# Side-chain replacements in a minibinder against a Nocardia DUF4254 protein

A tryptophan stood out at the binding site of this DUF4254 domain-containing protein from Nocardia, on a helix that mixed nonpolar side chains with arginines. The binder was a helical miniprotein of 90 residues.

Target sequence: MLPAKELIIAACRGLPHDNHPMLDAAGELARLHEIRERAPRFDVSKLDRRRTQLVRAVDRWITLVTPIPYESVGAEDETVGRVVDRLAELVAQTHSPIPDPPDVSSAEAWMRVSEVADSYQGLVDGLRAGTC

Starting binder: PPPSPEELERRQREIARALNELRRLVREARDANEERGLSPELSNAPPEARAAIASATEDFISAARDHLSPIFGPEELERKISEFLDWLLN

Predicted starting complex, target first:
């Protein structure tokens, strides 16, 4: 029920995916980050509100489909939804359609995407292990 | 026996389709309210739009119950569904 990091990245890149709330949210988040980059200083508050709704949609889906134990200690770190949002931002930045971007560190950009994707996968794996 | 990968995909598609239809109807109702100069509250939507949202809500609840009941007890599942819908519809 929880997508692997490769599926999240593919959704952020705009590739076709199955109907899944987390993949839908990842794709929309990446699109919102692209819009923010193309039209800076436009009404960012509307974009940020929709981003917040999508982040919460991911976390609400996880709460719905997994038995997450209630623990008030240390549970305030990054949520899965926030990590997906960060991943979508990074993929949007490496996928920018802006003409003549400096291709200074394409490998470094994808390494950073991979590091955040590993963090996402660690959270998902932890949710599965917590049921054991 | 545990569900096959194909059964898991089918369950996920059914819940996701019900959710996507509900989200579409809610978005359309809120957009229509704004075009009429009303607040986006769903209570401002026309009766036909409210009826369609209610029907799509029942479809989502049914899909969630059918596919998540093996994971959660019935009282916990109802609480989770209710909290999810309160977030989505408000």

All structures and binding outcomes were computed rather than measured. Each variant was built on the best design so far and compared with it, and its replacements were carried forward only where stated.

1. K80V/W87I changed binder helix 3, where Lys80 hydrogen-bonded to the backbone of target Thr63 and Trp87 lay against target Arg56, Ala57 and Arg60. Predicted binding was greatly diminished. No reliable complex emerged, perhaps because short, branched side chains could supply neither the hydrogen bond nor the broad ring face.

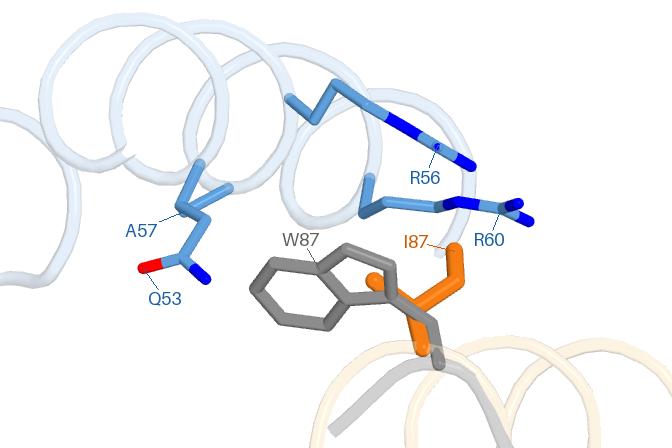
W87I is overlaid on the earlier pose, with the old side chain gray, the new one orange and target Gln53, Arg56, Ala57 and Arg60 blue. The close-ups each come from a single predicted structure, whose polar contacts are dashed; the text counts only contacts that most of the models share.

2. L19R/I71P replaced binder Leu19, which touched target Pro21 from helix 1, and binder Ile71, which had no steady contact from helix 2. This was probably a much worse binder. Its placement was uncertain, and either a charge at a nonpolar contact or a proline in a helix could have been responsible.

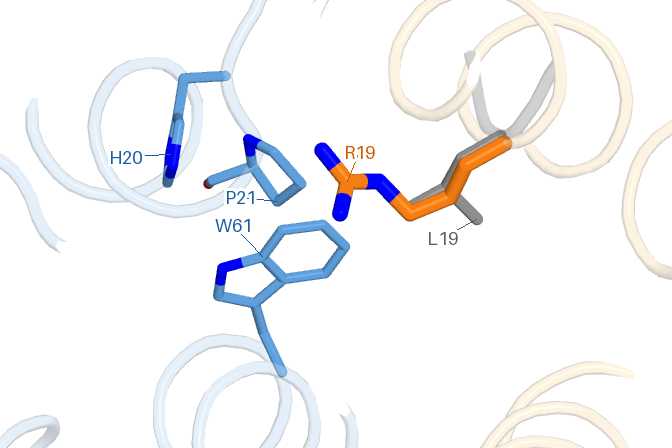
L19R is overlaid on the earlier pose beside target His20, Pro21 and Trp61.

3. L19P/F60L altered the same leucine along with binder Phe60, which met target Leu64 from helix 2. The variant was predicted to bind far worse than the best design so far, and had no dependable pose. Proline may have distorted helix 1, while the smaller leucine may have covered target Leu64 less well.

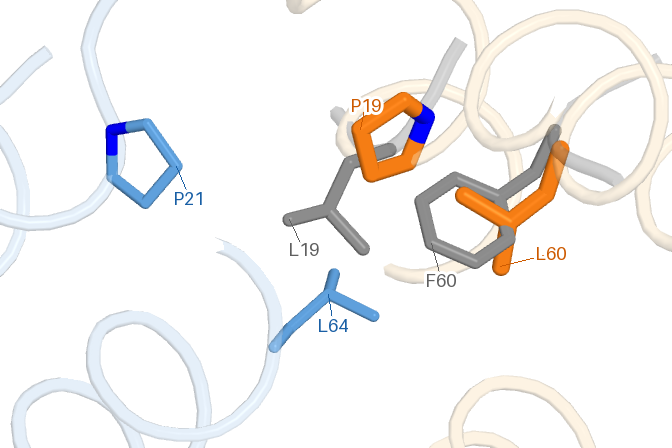
L19P/F60L is overlaid on the earlier pose beside target Pro21 and Leu64.

4. N20Y/W87L replaced binder Asn20, which grazed target Asn19 and Asp24 from helix 1, and binder Trp87, which covered target Arg56, Ala57 and Arg60. The pair amounted to a downgrade in predicted binding. New contacts could not be trusted, but crowding at position 20 and loss of the tryptophan ring were both plausible causes.

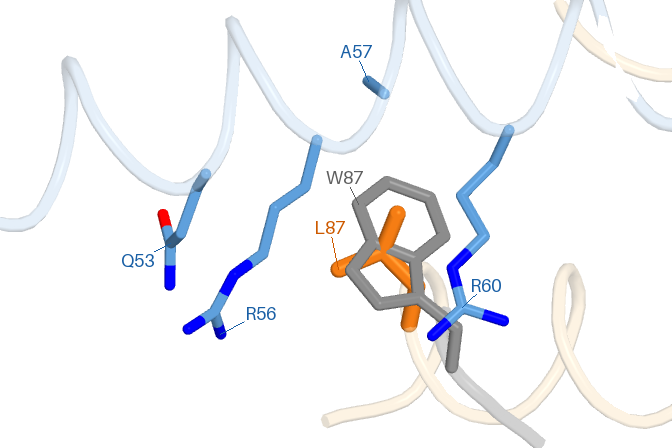
W87L is shown with target Gln53, Arg56, Ala57 and Arg60.

5. L19T/N20S changed neighbors in binder helix 1: Leu19, against target Pro21, and Asn20, in faint contact with target Asn19 and Asp24. Predicted binding was greatly enhanced, and both replacements were kept. Binder Thr19 touched target Trp61 as well as Pro21. Binder Ser20 nestled against target Asn19 and His20, hydrogen-bonding to the His20 backbone and to Asp24, and binder Arg27 gained packing against target Arg50. Smaller side chains probably let the helix sit more snugly, though neither replacement was tested alone.

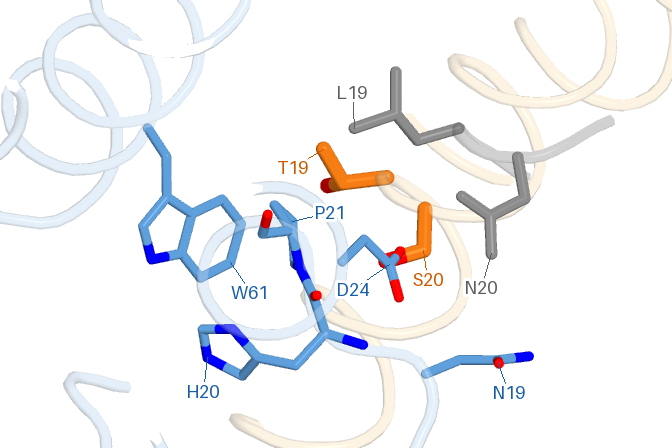
L19T/N20S is shown with target Asn19, His20, Pro21, Asp24 and Trp61.

6. Q12W/R13N lay earlier in binder helix 1, where Gln12 touched target Met1 and hydrogen-bonded to its backbone, and Arg13 brushed target Asp18. The result was probably a worse binder. Binder Trp12 contacted target Met1 and Val65, and binder Arg23 reached target Ala57, but the added packing apparently did not repay the lost polar contacts.

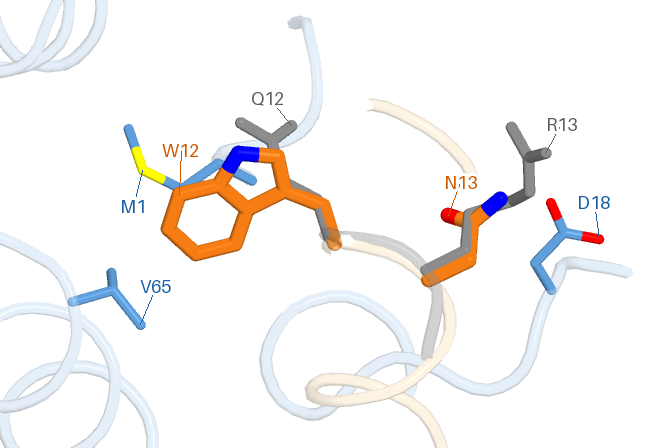
Q12W/R13N is shown with target Met1, Asp18 and Val65.

7. F72P/I81Y replaced Phe72, a binder loop residue resting on target Val65, Thr66 and Pro67, and Ile81 of binder helix 3, which scarcely reached target Leu64. The variant was modelled as a far worse binder, with no clear docking position. Proline may have removed packing and reshaped the loop, or tyrosine may have been too large.

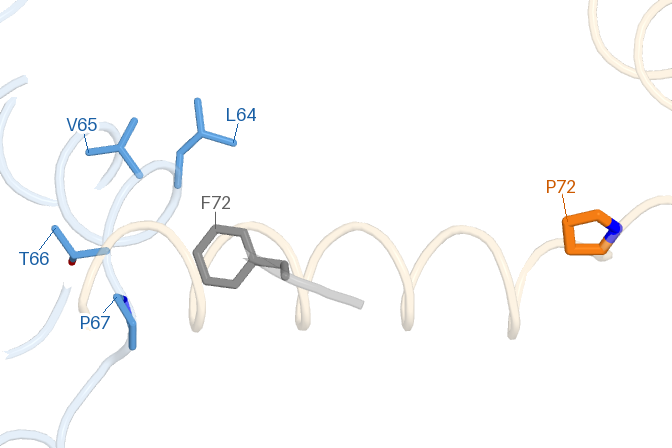
F72P is overlaid on the earlier pose beside target Leu64, Val65, Thr66 and Pro67.

8. I15L/F84Y changed Ile15 of binder helix 1, against target Trp61, and Phe84 of binder helix 3, against target Arg60 and Leu64. This counted as an upgrade to predicted binding, and both were carried forward. Each new side chain kept the same partners, so the contacts did not explain the gain. A subtly better fit was one possibility.

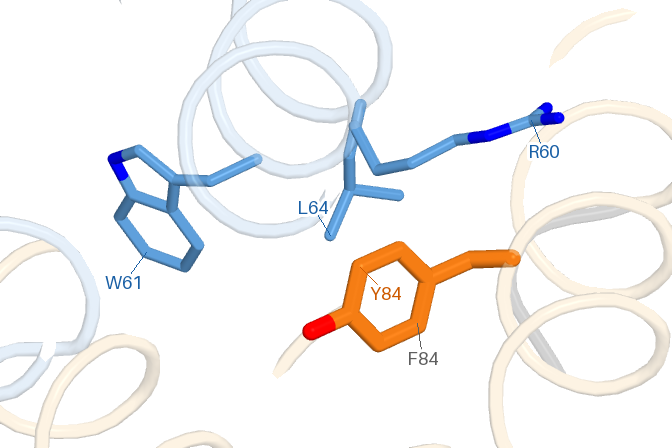
F84Y is shown with target Arg60, Trp61 and Leu64.

9. R27A/K80R altered two basic binder residues. Arg27 in helix 1 formed a salt bridge with target Glu28 but lay near the like charge of target Arg50. Lys80 touched target Leu64 and hydrogen-bonded to the backbones of target Thr63 and Thr66. Predicted binding was essentially preserved, and the pair was not adopted. Binder Arg80 bonded to the backbone of all three residues, while Ala27 had no steady partner. Losing an attraction and a repulsion together may have cancelled out.

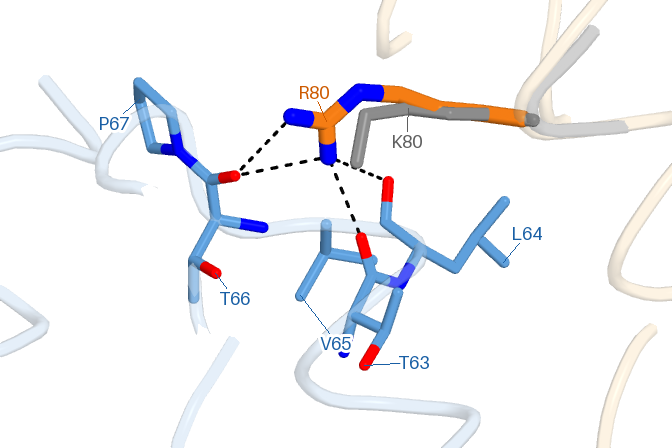
K80R is shown with target Thr63, Leu64, Val65, Thr66 and Pro67.

10. R17L/Y84W replaced binder Arg17, which leaned on target Asn19 from helix 1, and binder Tyr84, against target Arg60 and Leu64. It was probably a much worse binder, and no trustworthy pose was found. Tryptophan may have overfilled a space that accepted phenylalanine and tyrosine, although losing the arginine could also have mattered.

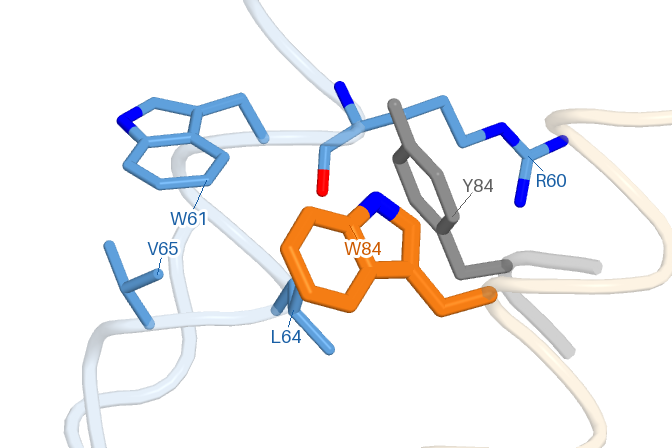
Y84W is overlaid on the earlier pose beside target Arg60, Trp61, Leu64 and Val65.

11. A16V/L68S changed Ala16 of binder helix 1, against target His20, and Leu68 of binder helix 2, against target Leu64 and Val65. The variant was predicted to bind worse than the best design so far. Binder Val16 added contact with target Trp61, but Ser68 made no lasting contact and Ser20 lost its hydrogen bond to target Asp24. Both uncovering the nonpolar patch and crowding helix 1 may have contributed.

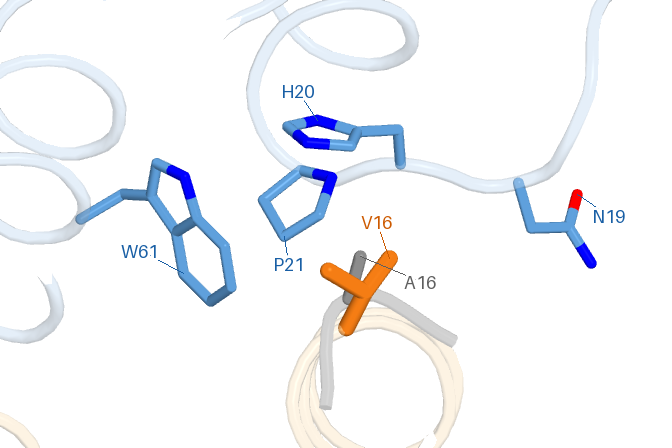
A16V is shown with target Asn19, His20, Pro21 and Trp61.

12. A16Y/W87F replaced binder Ala16, beside target His20, and binder Trp87, over target Arg56, Ala57 and Arg60. It came out as a downgrade to computed binding. Phe87 kept those partners, and Tyr16 spread across target Met1, Asn19, His20, Pro21 and Trp61. However, binder Ser20 lost its packing with target Asn19 and its bond to the His20 backbone. Bulk at position 16 again seemed to disturb the serine, though the smaller ring at 87 may have shared the cost.

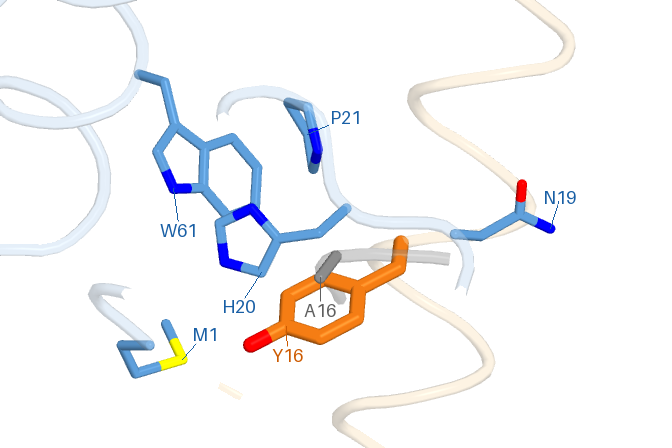
A16Y is shown with target Met1, Asn19, His20, Pro21 and Trp61.

13. Q12W/L15Y replaced binder Gln12, hydrogen-bonded to the backbone of target Met1, and binder Leu15, against target Trp61. Predicted binding was sharply diminished, and the binder could not be placed reliably. Two large rings on successive helical turns may have held helix 1 away from the target.

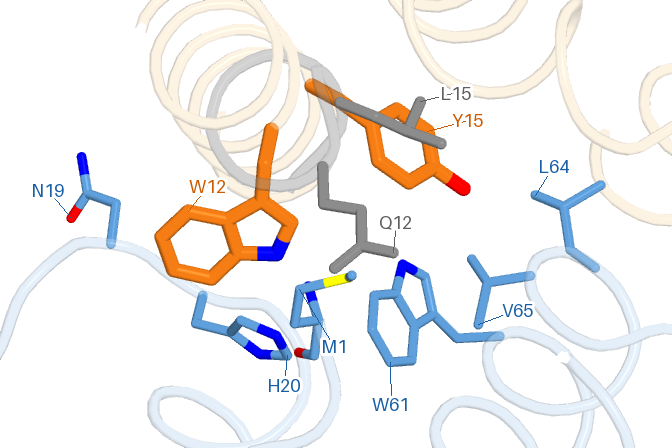
Q12W/L15Y is shown with target Met1, Asn19, His20, Trp61, Leu64 and Val65.

14. R17T/S20R changed two binder residues touching target Asn19, with Ser20 also bonded to target His20 and Asp24. This was probably a far worse binder. Both new side chains hydrogen-bonded to target Asn19, and Arg20 formed a salt bridge with target Asp24. Yet binder Ala16 left target His20, binder Asp31 lost its salt bridge to target Arg50, and binder Arg23 approached that same positive charge. The long arginine at position 20 plausibly displaced the helix.

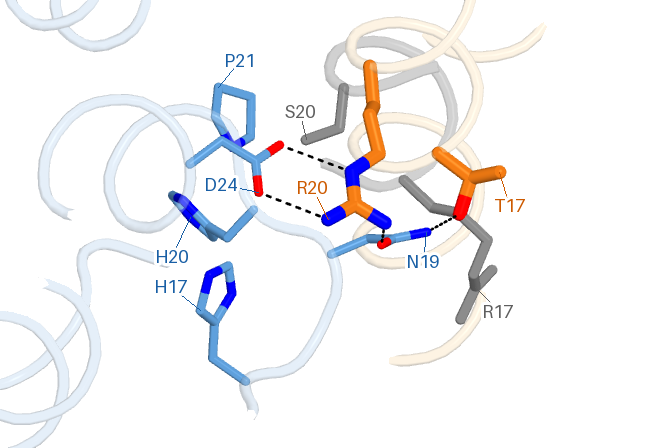
R17T/S20R is shown with target His17, Asn19, His20, Pro21 and Asp24.

15. K80Q/W87K replaced binder Lys80, bonded to the target backbone at Thr63 and Thr66, and binder Trp87, lying on target Arg56, Ala57 and Arg60. The variant was expected to bind far worse, and gave no credible complex. Lysine at 87 likely met repulsion from the arginines, and glutamine may have been too short to keep the backbone bonds.

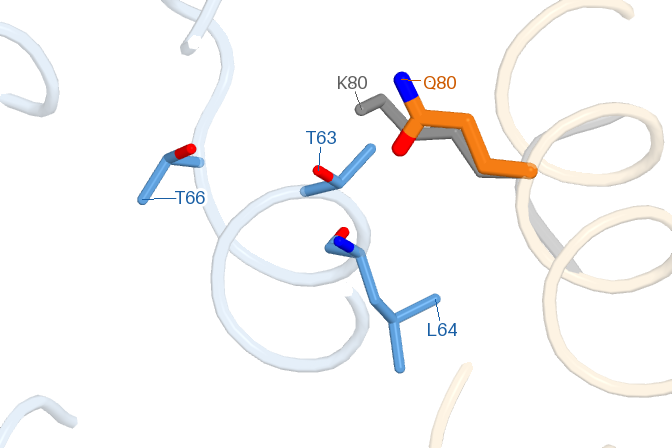
K80Q is overlaid on the earlier pose beside target Thr63, Leu64 and Thr66.

16. R27S/D31E altered two salt bridges from binder helix 1, linking Arg27 to target Glu28 and Asp31 to target Arg50. The change was roughly neutral for predicted binding and was not retained. Binder Ser27 hydrogen-bonded to target Arg50, Glu31 had no steady partner, and Arg23 lay against target Ala57 and near Arg50. These salt bridges seemed to offer little net benefit.

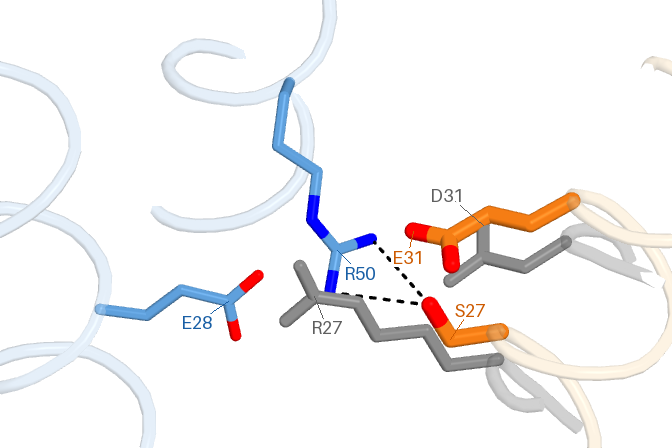
R27S/D31E is shown with target Glu28 and Arg50.

17. H67A/I71Q replaced His67 and Ile71 in binder helix 2, neither of which touched the target consistently. Predicted binding was enhanced, and both were kept. Ala67 still had no steady contact and Gln71 only grazed target Val65, so the contacts left the gain unexplained. Both new residues suit helices and may have steadied the binder itself.

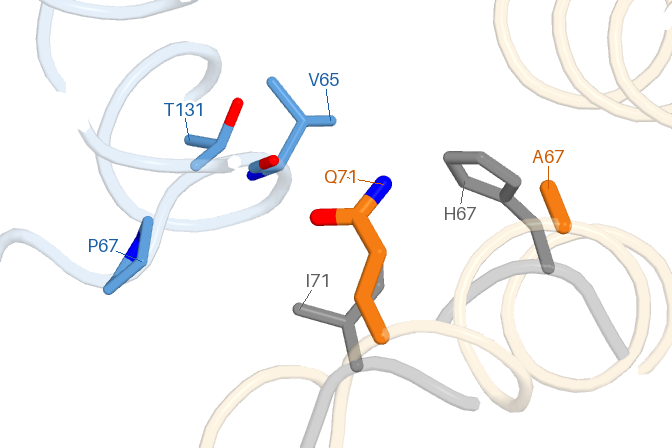
H67A/I71Q is shown with target Val65, Pro67 and Thr131.

18. K80F/W87D changed binder Lys80, bonded to the backbones of target Thr63 and Thr66, and binder Trp87, against target Arg56, Ala57 and Arg60. It was a large downgrade to predicted binding. Asp87 formed salt bridges with both arginines, and the backbone of binder Glu83 bonded to target Arg60. However, Phe80 merely brushed target Leu64, binder Leu68 and Phe72 both lost target Val65, and Phe72 also lost target Thr66. Charge pairing apparently could not replace the missing hydrogen bonds and packing.

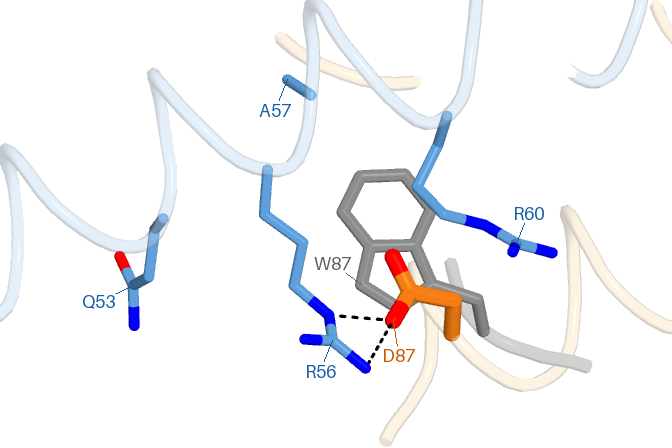
W87D is shown with target Gln53, Arg56, Ala57 and Arg60.

The best design overall was variant 17, which carried I15L/L19T/N20S/H67A/I71Q/F84Y and was predicted to bind far better than the start.

Final binder: PPPSPEELERRQRELARATSELRRLVREARDANEERGLSPELSNAPPEARAAIASATEDFISAARDALSPQFGPEELERKISEYLDWLLN

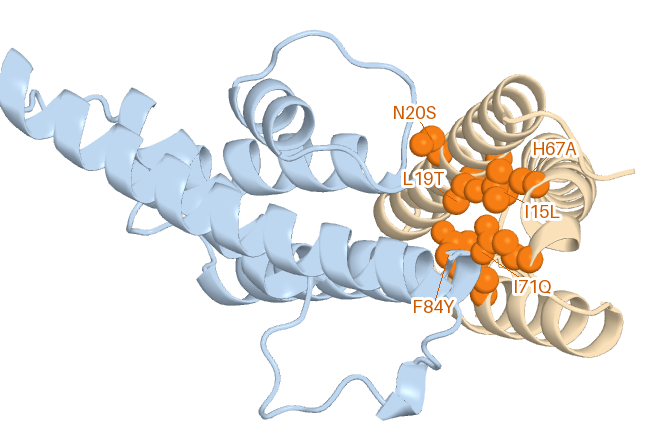
The final complex is shown with the target pale blue, the binder pale orange and the side chains that differ from the start as orange spheres.

Along binder helix 1, the predictions favored compact side chains: Leu15 and Thr19 against target Trp61, Ala16 against target His20, and Ser20 bonding to target His20 and Asp24, with Gln12 beside target Met1. They favored nonpolar cover from binder Phe60, Leu68 and Phe72 over the target stretch from Leu64 to Pro67. On binder helix 3, they preferred lysine or arginine at 80 to reach the target backbone, a single aromatic ring at 84, and tryptophan at 87 across target Arg56 and Arg60. Binder positions 27 and 31 appeared tolerant.

Because replacements came in pairs, these individual preferences remained inferences. The predictions argued against bulky replacements at binder positions 12, 15, 16 and 20, proline at 19, 71 or 72, and trading close packing and backbone hydrogen bonds for new salt bridges.